Tuning a helical minibinder for an XRE family regulator

The surface covered by this binder combined a leucine-rich helical face, edged with charged residues, and neighbouring loops containing proline and glycine. It belonged to a putative XRE family transcriptional regulator from Actinomycetes, possibly just one domain of it. All structures and binding effects described here were computed, not measured.

The target sequence: MADSDGGMPDLAERLDHLFRTVPRPGGRGLWSNEQASVELARQGTPMSAAYLSQLRNGKRDNPSARHLNALASLFAVPISYFFDSDTADKINNDLRLLSAIRDSDVQAIALRAHGLSPDGLASVKGIIDHIRKVEQLPDEGDPTDDVDQDPPSRPE

The starting binder, 64 residues long: PSAAEEERRFARAIVLRFFEPVVNDDDDDDETPEERAARIRVAAILSLLFLESVERRIEREERR

Modelled complex:
């Protein structure tokens, strides 16, 4: 068997995902390796752009705890993002939602819905729900699709 | 700070990273001031819905 049990096996994927999804503070786009390197040095934990590239490509897979803390702070995620798979899944789902909300097509739809009456919004929601059913997409919200979700909360 | 308080703090920090580009976008080629304000309001509402979804997740986890 190959020695595949060293380091953090998903580190490269998790770090690269952060670089591709989390904007820099101040709304100035995504971090390049060079921009991240400059900011990490400013914060007291220098990491070269080449080292960052090697972490993202998986050529390096065992950064120090100090380096991981600095990276977590840079992307505003808890350090457990790099260690705990349940935490990584939760945060990746959050990033997917945030990225989709900022999607220009989703924003355009939301802007066109702005200013509709309550009846108009209900109609739009109904149309969206219908299309999702036609496309066999899951409902939004919790993944519980067994039995009735509407508890009888009207005893009056 | 509890794990729930820390998760809320991170959620607030991360949503801001996605909201700031919308506010700081000064592209107004064909956009009126009213259209810009509506776009920012939509982004703010979506950001608040995200934070609410995180809060509901935290509450489910604390019950379980």
């Amino acid at each position: 068997m190959a020695d595949s049990d060293g380091g953090m096996p998903d580190l490269a994927e998790r770090l690269d995902h952060l670089f591709r999804t989390v904007p820099r503070p101040g709304g100035r786009g995504l971090w390049s390796n060079e921009q991240a390197s400059v900011e990490l040095a400013r914060q007291g934990t220098p990491m070269s752009a080449a080292y960052l590239s090697q972490l993202r490509n998986g050529k390096r897979d065992n950064p120090s705890a100090r380096h991981l803390n600095a990276l977590a702070s840079l992307f505003a995620v808890p350090i457990s993002y790099f260690f705990d798979s349940d935490t990584a899944d939760k945060i990746n789902n959050d990033l997917r939602l945030l990225s989709a909300i900022r999607d220009s097509d989703v924003q355009a739809i939301a802007l066109r819905a702005h200013g509709l009456s309550p009846d108009g919004l209900a109609s739009v929601k109904g149309i969206i729900d219908h299309i999702r059913k036609v496309e066999q997409l899951p409902d939004e919200g919790d993944p519980t699709d067994d039995v009735d979700q509407d508890p009888p909360s009207r005893p009056e | 700070p509890s794990a729930a308080e820390e998760e809320r703090r991170f959620a607030r920090a991360i949503v801001l990273r996605f909201f700031e580009p919308v506010v700081n976008d000064d592209d107004d080629d064909d956009e009126t001031p009213e259209e810009r304000a509506a776009r920012i309001r939509v982004a703010a509402i979506l950001s608040l819905l995200f934070l609410e979804s995180v809060e509901r997740r935290i509450e489910r986890e604390e019950r379980r």

The binder's first helix lay against the target's loops and its L95 and L98, while the second ran along the helical face. Each trial made substitutions in the parent, the best design up to that point, and was compared with it.

Checked in silico, F10N/F18M looked like a large downgrade. In the first helix, the binder's F10 had covered target A76, V77 and P78, whereas asparagine touched only P78. Binder F18 had sat among target V22, P23, L95, L98, S99 and R102. Methionine reached T21 but lost V22, P23 and R102 packing. Thinner hydrophobic cover may have been the cost, though the trial could not separate the substitutions.

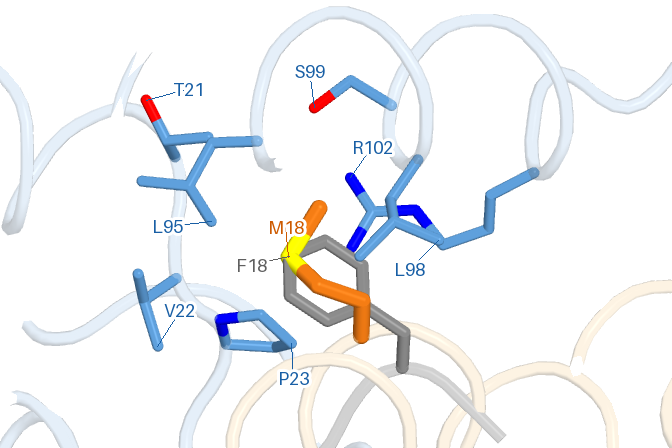
F18M, with the old side chain gray, the new one orange, and target residues including V22, P23, L95 and L98 blue. Throughout, dashed lines are the polar contacts of just the one model drawn; only those that persist from model to model count as bonds in the text.

The N24E/D28N variant, modelled with the target, seemed no different as a binder. Binder N24 had hydrogen-bonded to the backbone of target G26, while glutamate merely grazed target R28. Binder position 28, in the connecting loop, made no lasting contact either way. The hydrogen bond seemed dispensable.

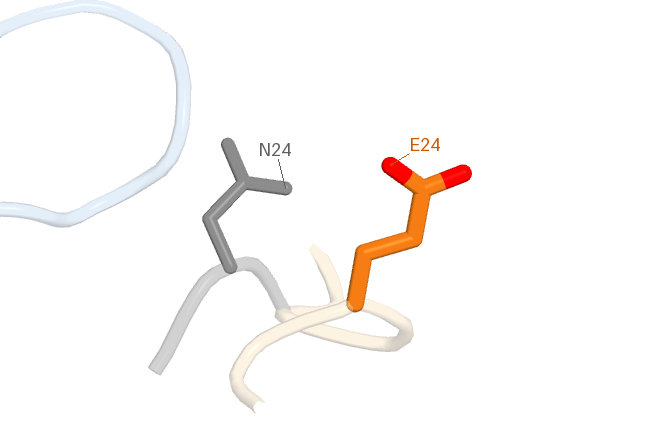
N24E, with the old binder laid onto the new pose and no target residue close enough to draw.

Taken together, R17A/A38S was predicted to disfavor binding strongly, and the binder found no reliable placement. Its R17 had lain against target V22, P23 and P25, hydrogen-bonding to the backbones of P23 and L74. Its A38, in the second helix, had touched target H114. Alanine cannot replace arginine's bonds, a plausible cause, although serine could have contributed.

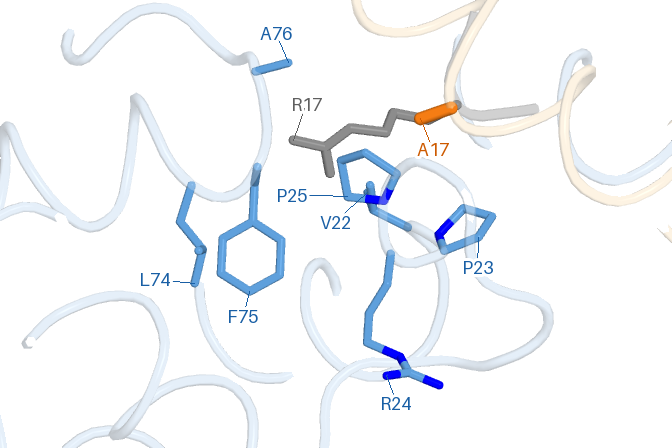
R17A near target V22, P23, P25 and L74.

R17W also came out of the computation as a large downgrade, again without a trustworthy pose. This time position 17 alone was responsible. Tryptophan offered bulk, but probably could not reproduce the flexible reach and multiple hydrogen-bond donors with which arginine tied separate stretches of target backbone together.

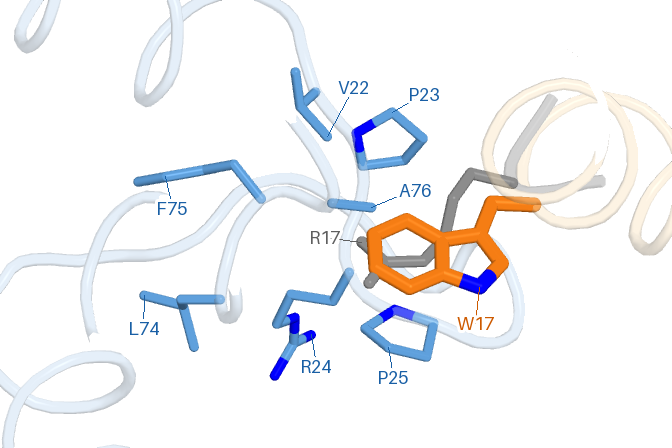
R17W near target V22, P23, P25 and L74.

The modelled I14L/S47F variant was seemingly a stronger binder. At binder position 14, leucine kept target V22 and L95 and traded L98 for A76. In the second helix, S47 had made no lasting contact, but phenylalanine settled against target L98, I101 and R102. Covering that largely greasy patch could explain the gain, though neither substitution was tested alone. This design became the parent.

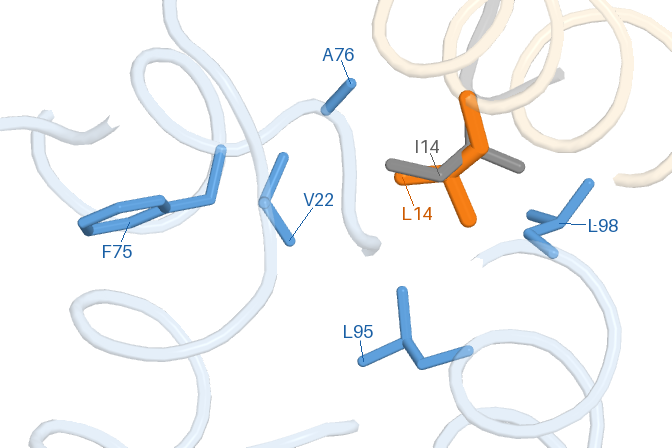
I14L among target V22, F75, A76, L95 and L98.

On its own, S53A appeared binding-neutral in the prediction. Neither serine nor alanine at this second-helix position held on to the target, and the parent stayed as it was.

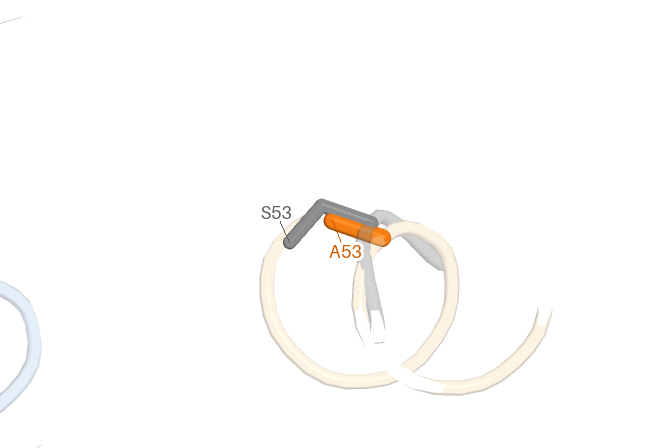
S53A, with no target residue close enough to draw.

An in silico check of E20M looked like a wash. The binder's glutamate had rested on target G26 and hydrogen-bonded to its backbone. Methionine kept the touch without the bond, suggesting that this edge of the interface tolerated different chemistry.

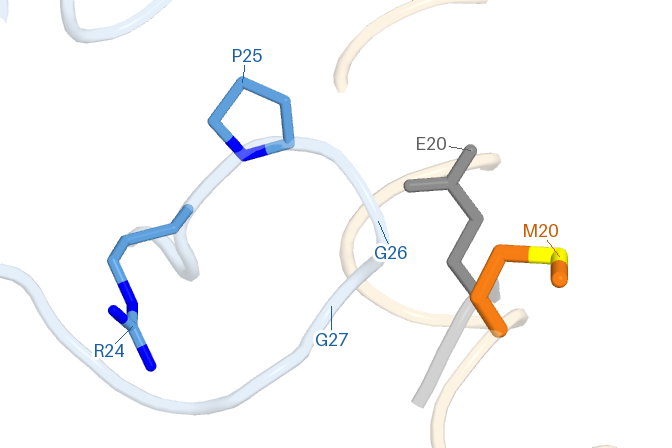
E20M beside target R24, P25, G26 and G27.

Modelled in the complex, N24R/R39K seemed to bind about as well as the parent. Arginine at binder position 24 kept the bond to target G26 and reached G27, but brought its positive charge near target R28. In the second helix, lysine lost R39's hydrogen bond to target Q107 and only brushed that region. Any gains and losses were apparently small or cancelled out.

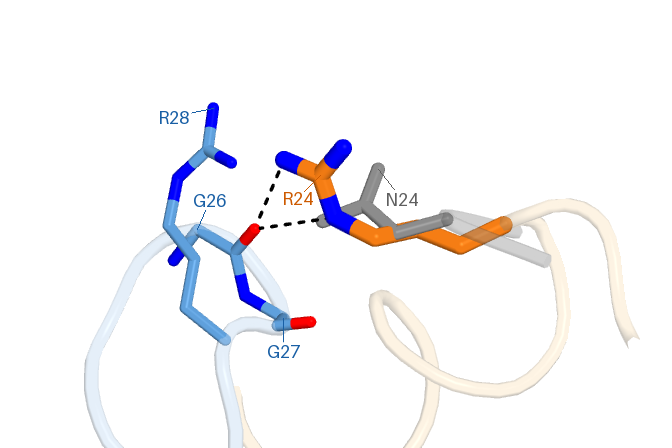
N24R beside target G26, G27 and R28.

As a pair, E7D/F18Y was predicted to disfavor binding. Binder position 7 only skimmed the target before and after. Tyrosine at 18 hydrogen-bonded to the backbone of target T21 and touched R102, but gave up V22 and L95. Its hydroxyl may have pulled the ring away from those hydrophobic neighbours, though the aspartate's share was unresolved.

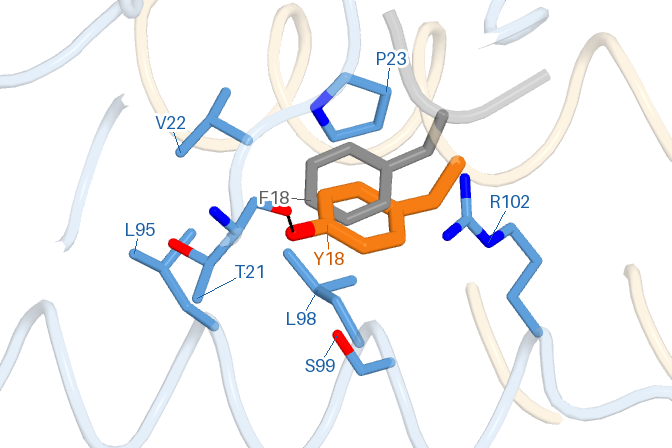
F18Y among target T21, V22, P23, L95, L98 and R102.

Computationally, F18E was a large downgrade, leaving no dependable pose. The binder's ring had been surrounded by target V22, P23, L95, L98 and S99. Burying a carboxylate among mostly nonpolar groups is costly, and nearby target R102 apparently could not compensate.

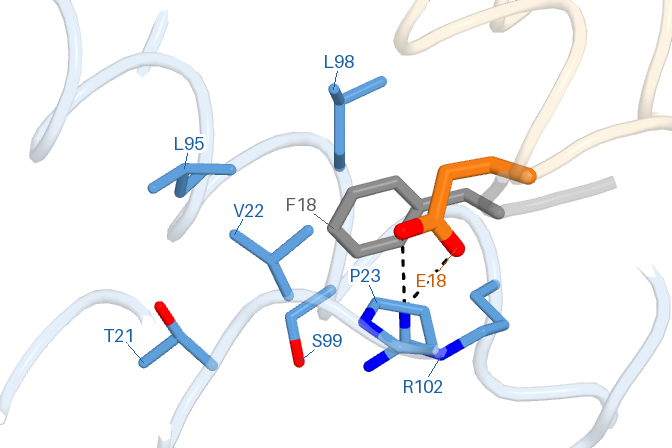
F18E near target V22, P23, L95, L98 and R102.

The E7D/N24L variant was seemingly no different in modelled binding. Binder position 7 lost its faint touch on target K90, and leucine at 24 leaned on target G26 without hydrogen-bonding. E7D being tolerated here pointed toward tyrosine as the likelier problem in E7D/F18Y.

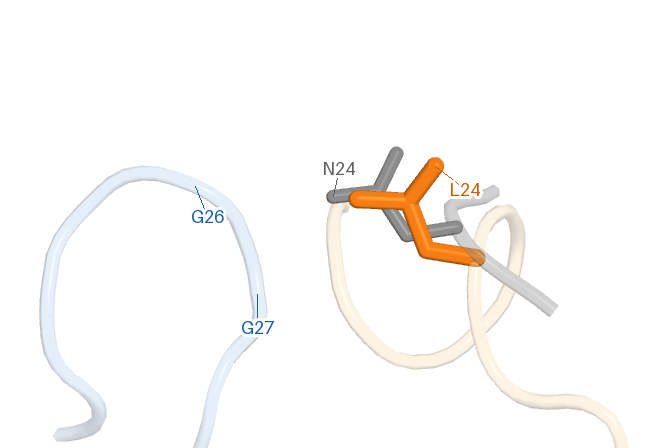
N24L beside target G26 and G27.

Taken together, F10N/R41E appeared to favor binding in the prediction. The pose shifted, and binder N10 touched only target A76, where phenylalanine had also covered V77 and P78. Binder position 41, in the second helix, had no lasting contact as either arginine or glutamate. The contacts did not explain the improvement, but N10's acceptability here cast suspicion on methionine in F10N/F18M. Both substitutions passed into the new parent.

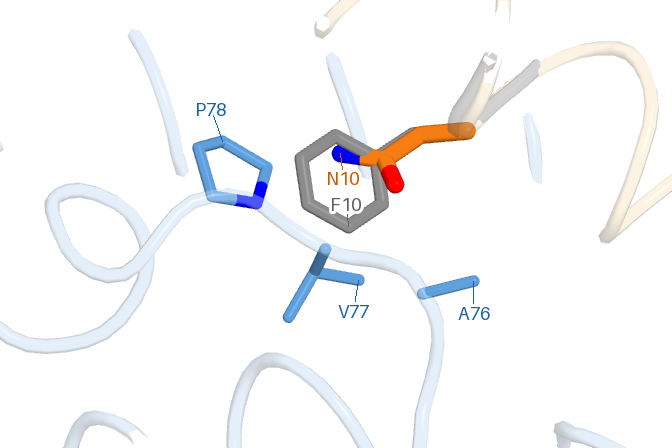
F10N near target A76, V77 and P78, with the old binder laid onto the new pose.

Checked in silico, L49F/F50L looked like a downgrade. Binder position 49 stayed clear of the target, while its second-helix neighbour F50 had spanned target D94, L97 and L98. Leucine kept L97 and L98 but lost D94, the pose moved, and binder E7 lost a salt bridge to target K90. The smaller side chain may have covered this face less well, though L49F could also have mattered.

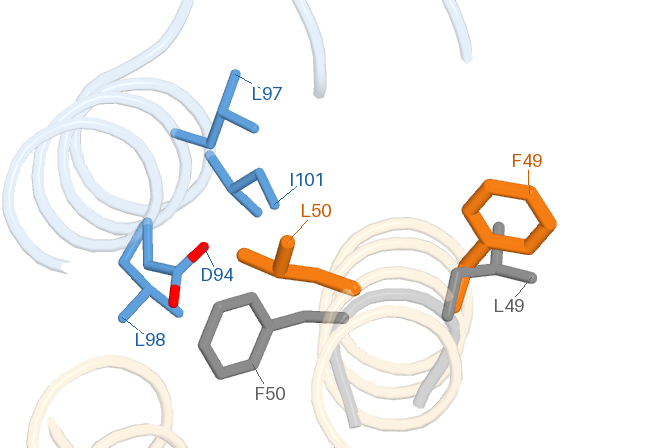
L49F/F50L with target D94, L97, L98 and I101, the old binder laid onto the new pose.

The F18I variant, modelled with the target, was seemingly a much weaker binder. Isoleucine kept target P23, L98 and R102 but lost T21, V22, L95 and S99. The pose shifted, and binder L14 came away from target V22 and A76. Hydrophobicity was not enough, probably because a short, branched side chain could not fill the space of a flat ring.

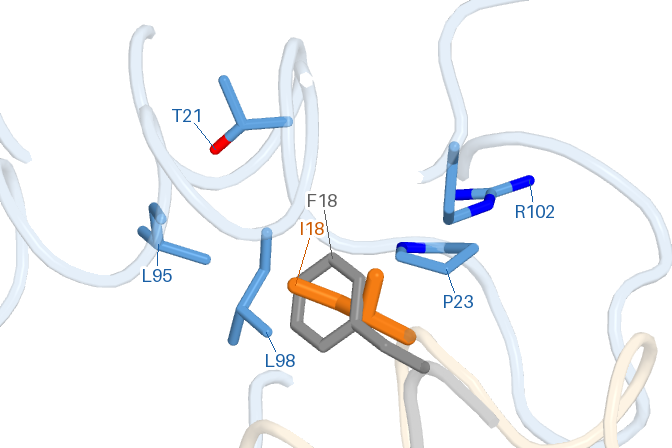
F18I among target T21, P23, L95, L98 and R102, with the old binder laid onto the new pose.

In combination, F18L/E20D was predicted to disfavor binding strongly. Leucine lost target T21, V22 and S99, and binder L14 again slipped as the pose moved. Aspartate at 20 touched target G26 without the hydrogen bond. Since E20M had shed that bond at no evident cost, the missing ring was the likelier cause.

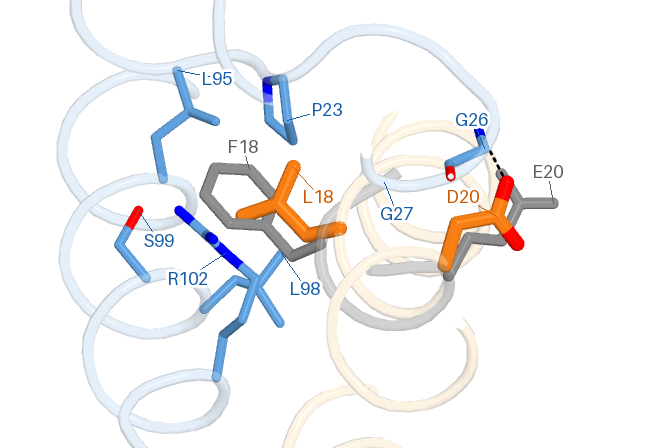
F18L/E20D with target P23, G26, L95, L98 and R102, the old binder laid onto the new pose.

In silico, P21A looked like an upgrade. The binder's proline had touched target G27 and R102, and alanine kept only R102. In the shifted pose, binder N24 regained its bond to target G26, while F47 left R102. Proline lacks the backbone hydrogen that helices use for bonding, so alanine may have let the first helix settle more comfortably. The substitution was kept.

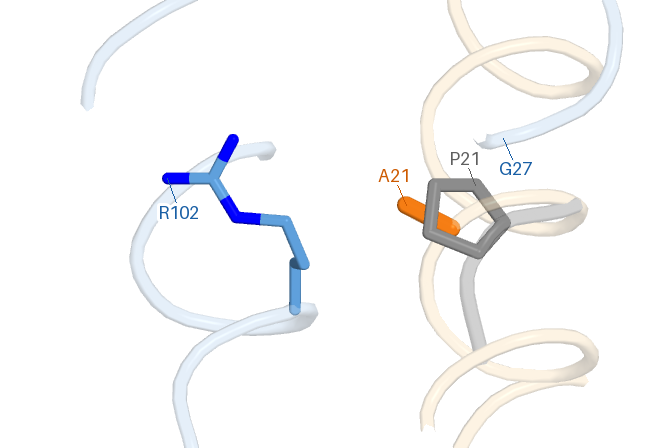
P21A beside target G27 and R102, with the old binder laid onto the new pose.

That design was the best overall. It carried F10N/I14L/P21A/R41E/S47F, had a confidently modelled interface, and was predicted to be far better than the start.

The final sequence: PSAAEEERRNARALVLRFFEAVVNDDDDDDETPEERAARIEVAAILFLLFLESVERRIEREERR

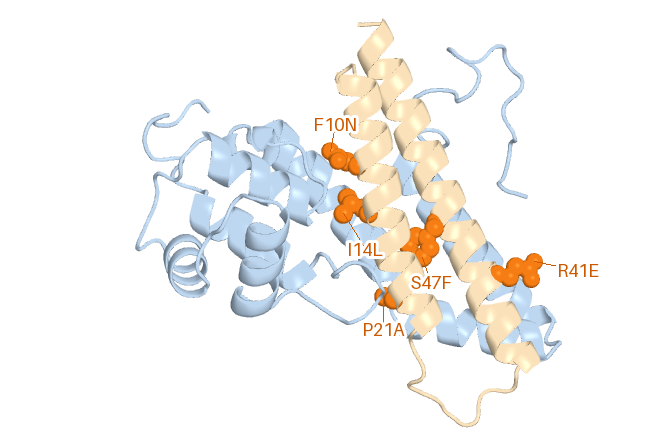
The final complex, with the target pale blue, the binder pale orange, and side chains that differ from the start as orange spheres.

For this target, the predictions favored phenylalanine at binder position 18, in the hollow around target P23, L95 and L98, and arginine at 17, reaching the target backbone at L74. Every design that replaced either fared worse, so smaller, polar or charged residues at 18 and alanine or tryptophan at 17 looked like choices to avoid.

Around that core, the predictions favored hydrophobic cover: leucine at 14 together with phenylalanine at 47 over target L98 and I101, and phenylalanine retained at 50 against L97 and L98. Alanine was preferred to proline at 21. Binder E7 and E61 paired with target K90, and R57 with D94, although E7 was replaceable and the others went untested. Positions 20, 24 and 53 tolerated change without predicted gain, and the benefit of N10 with E41 remained unexplained.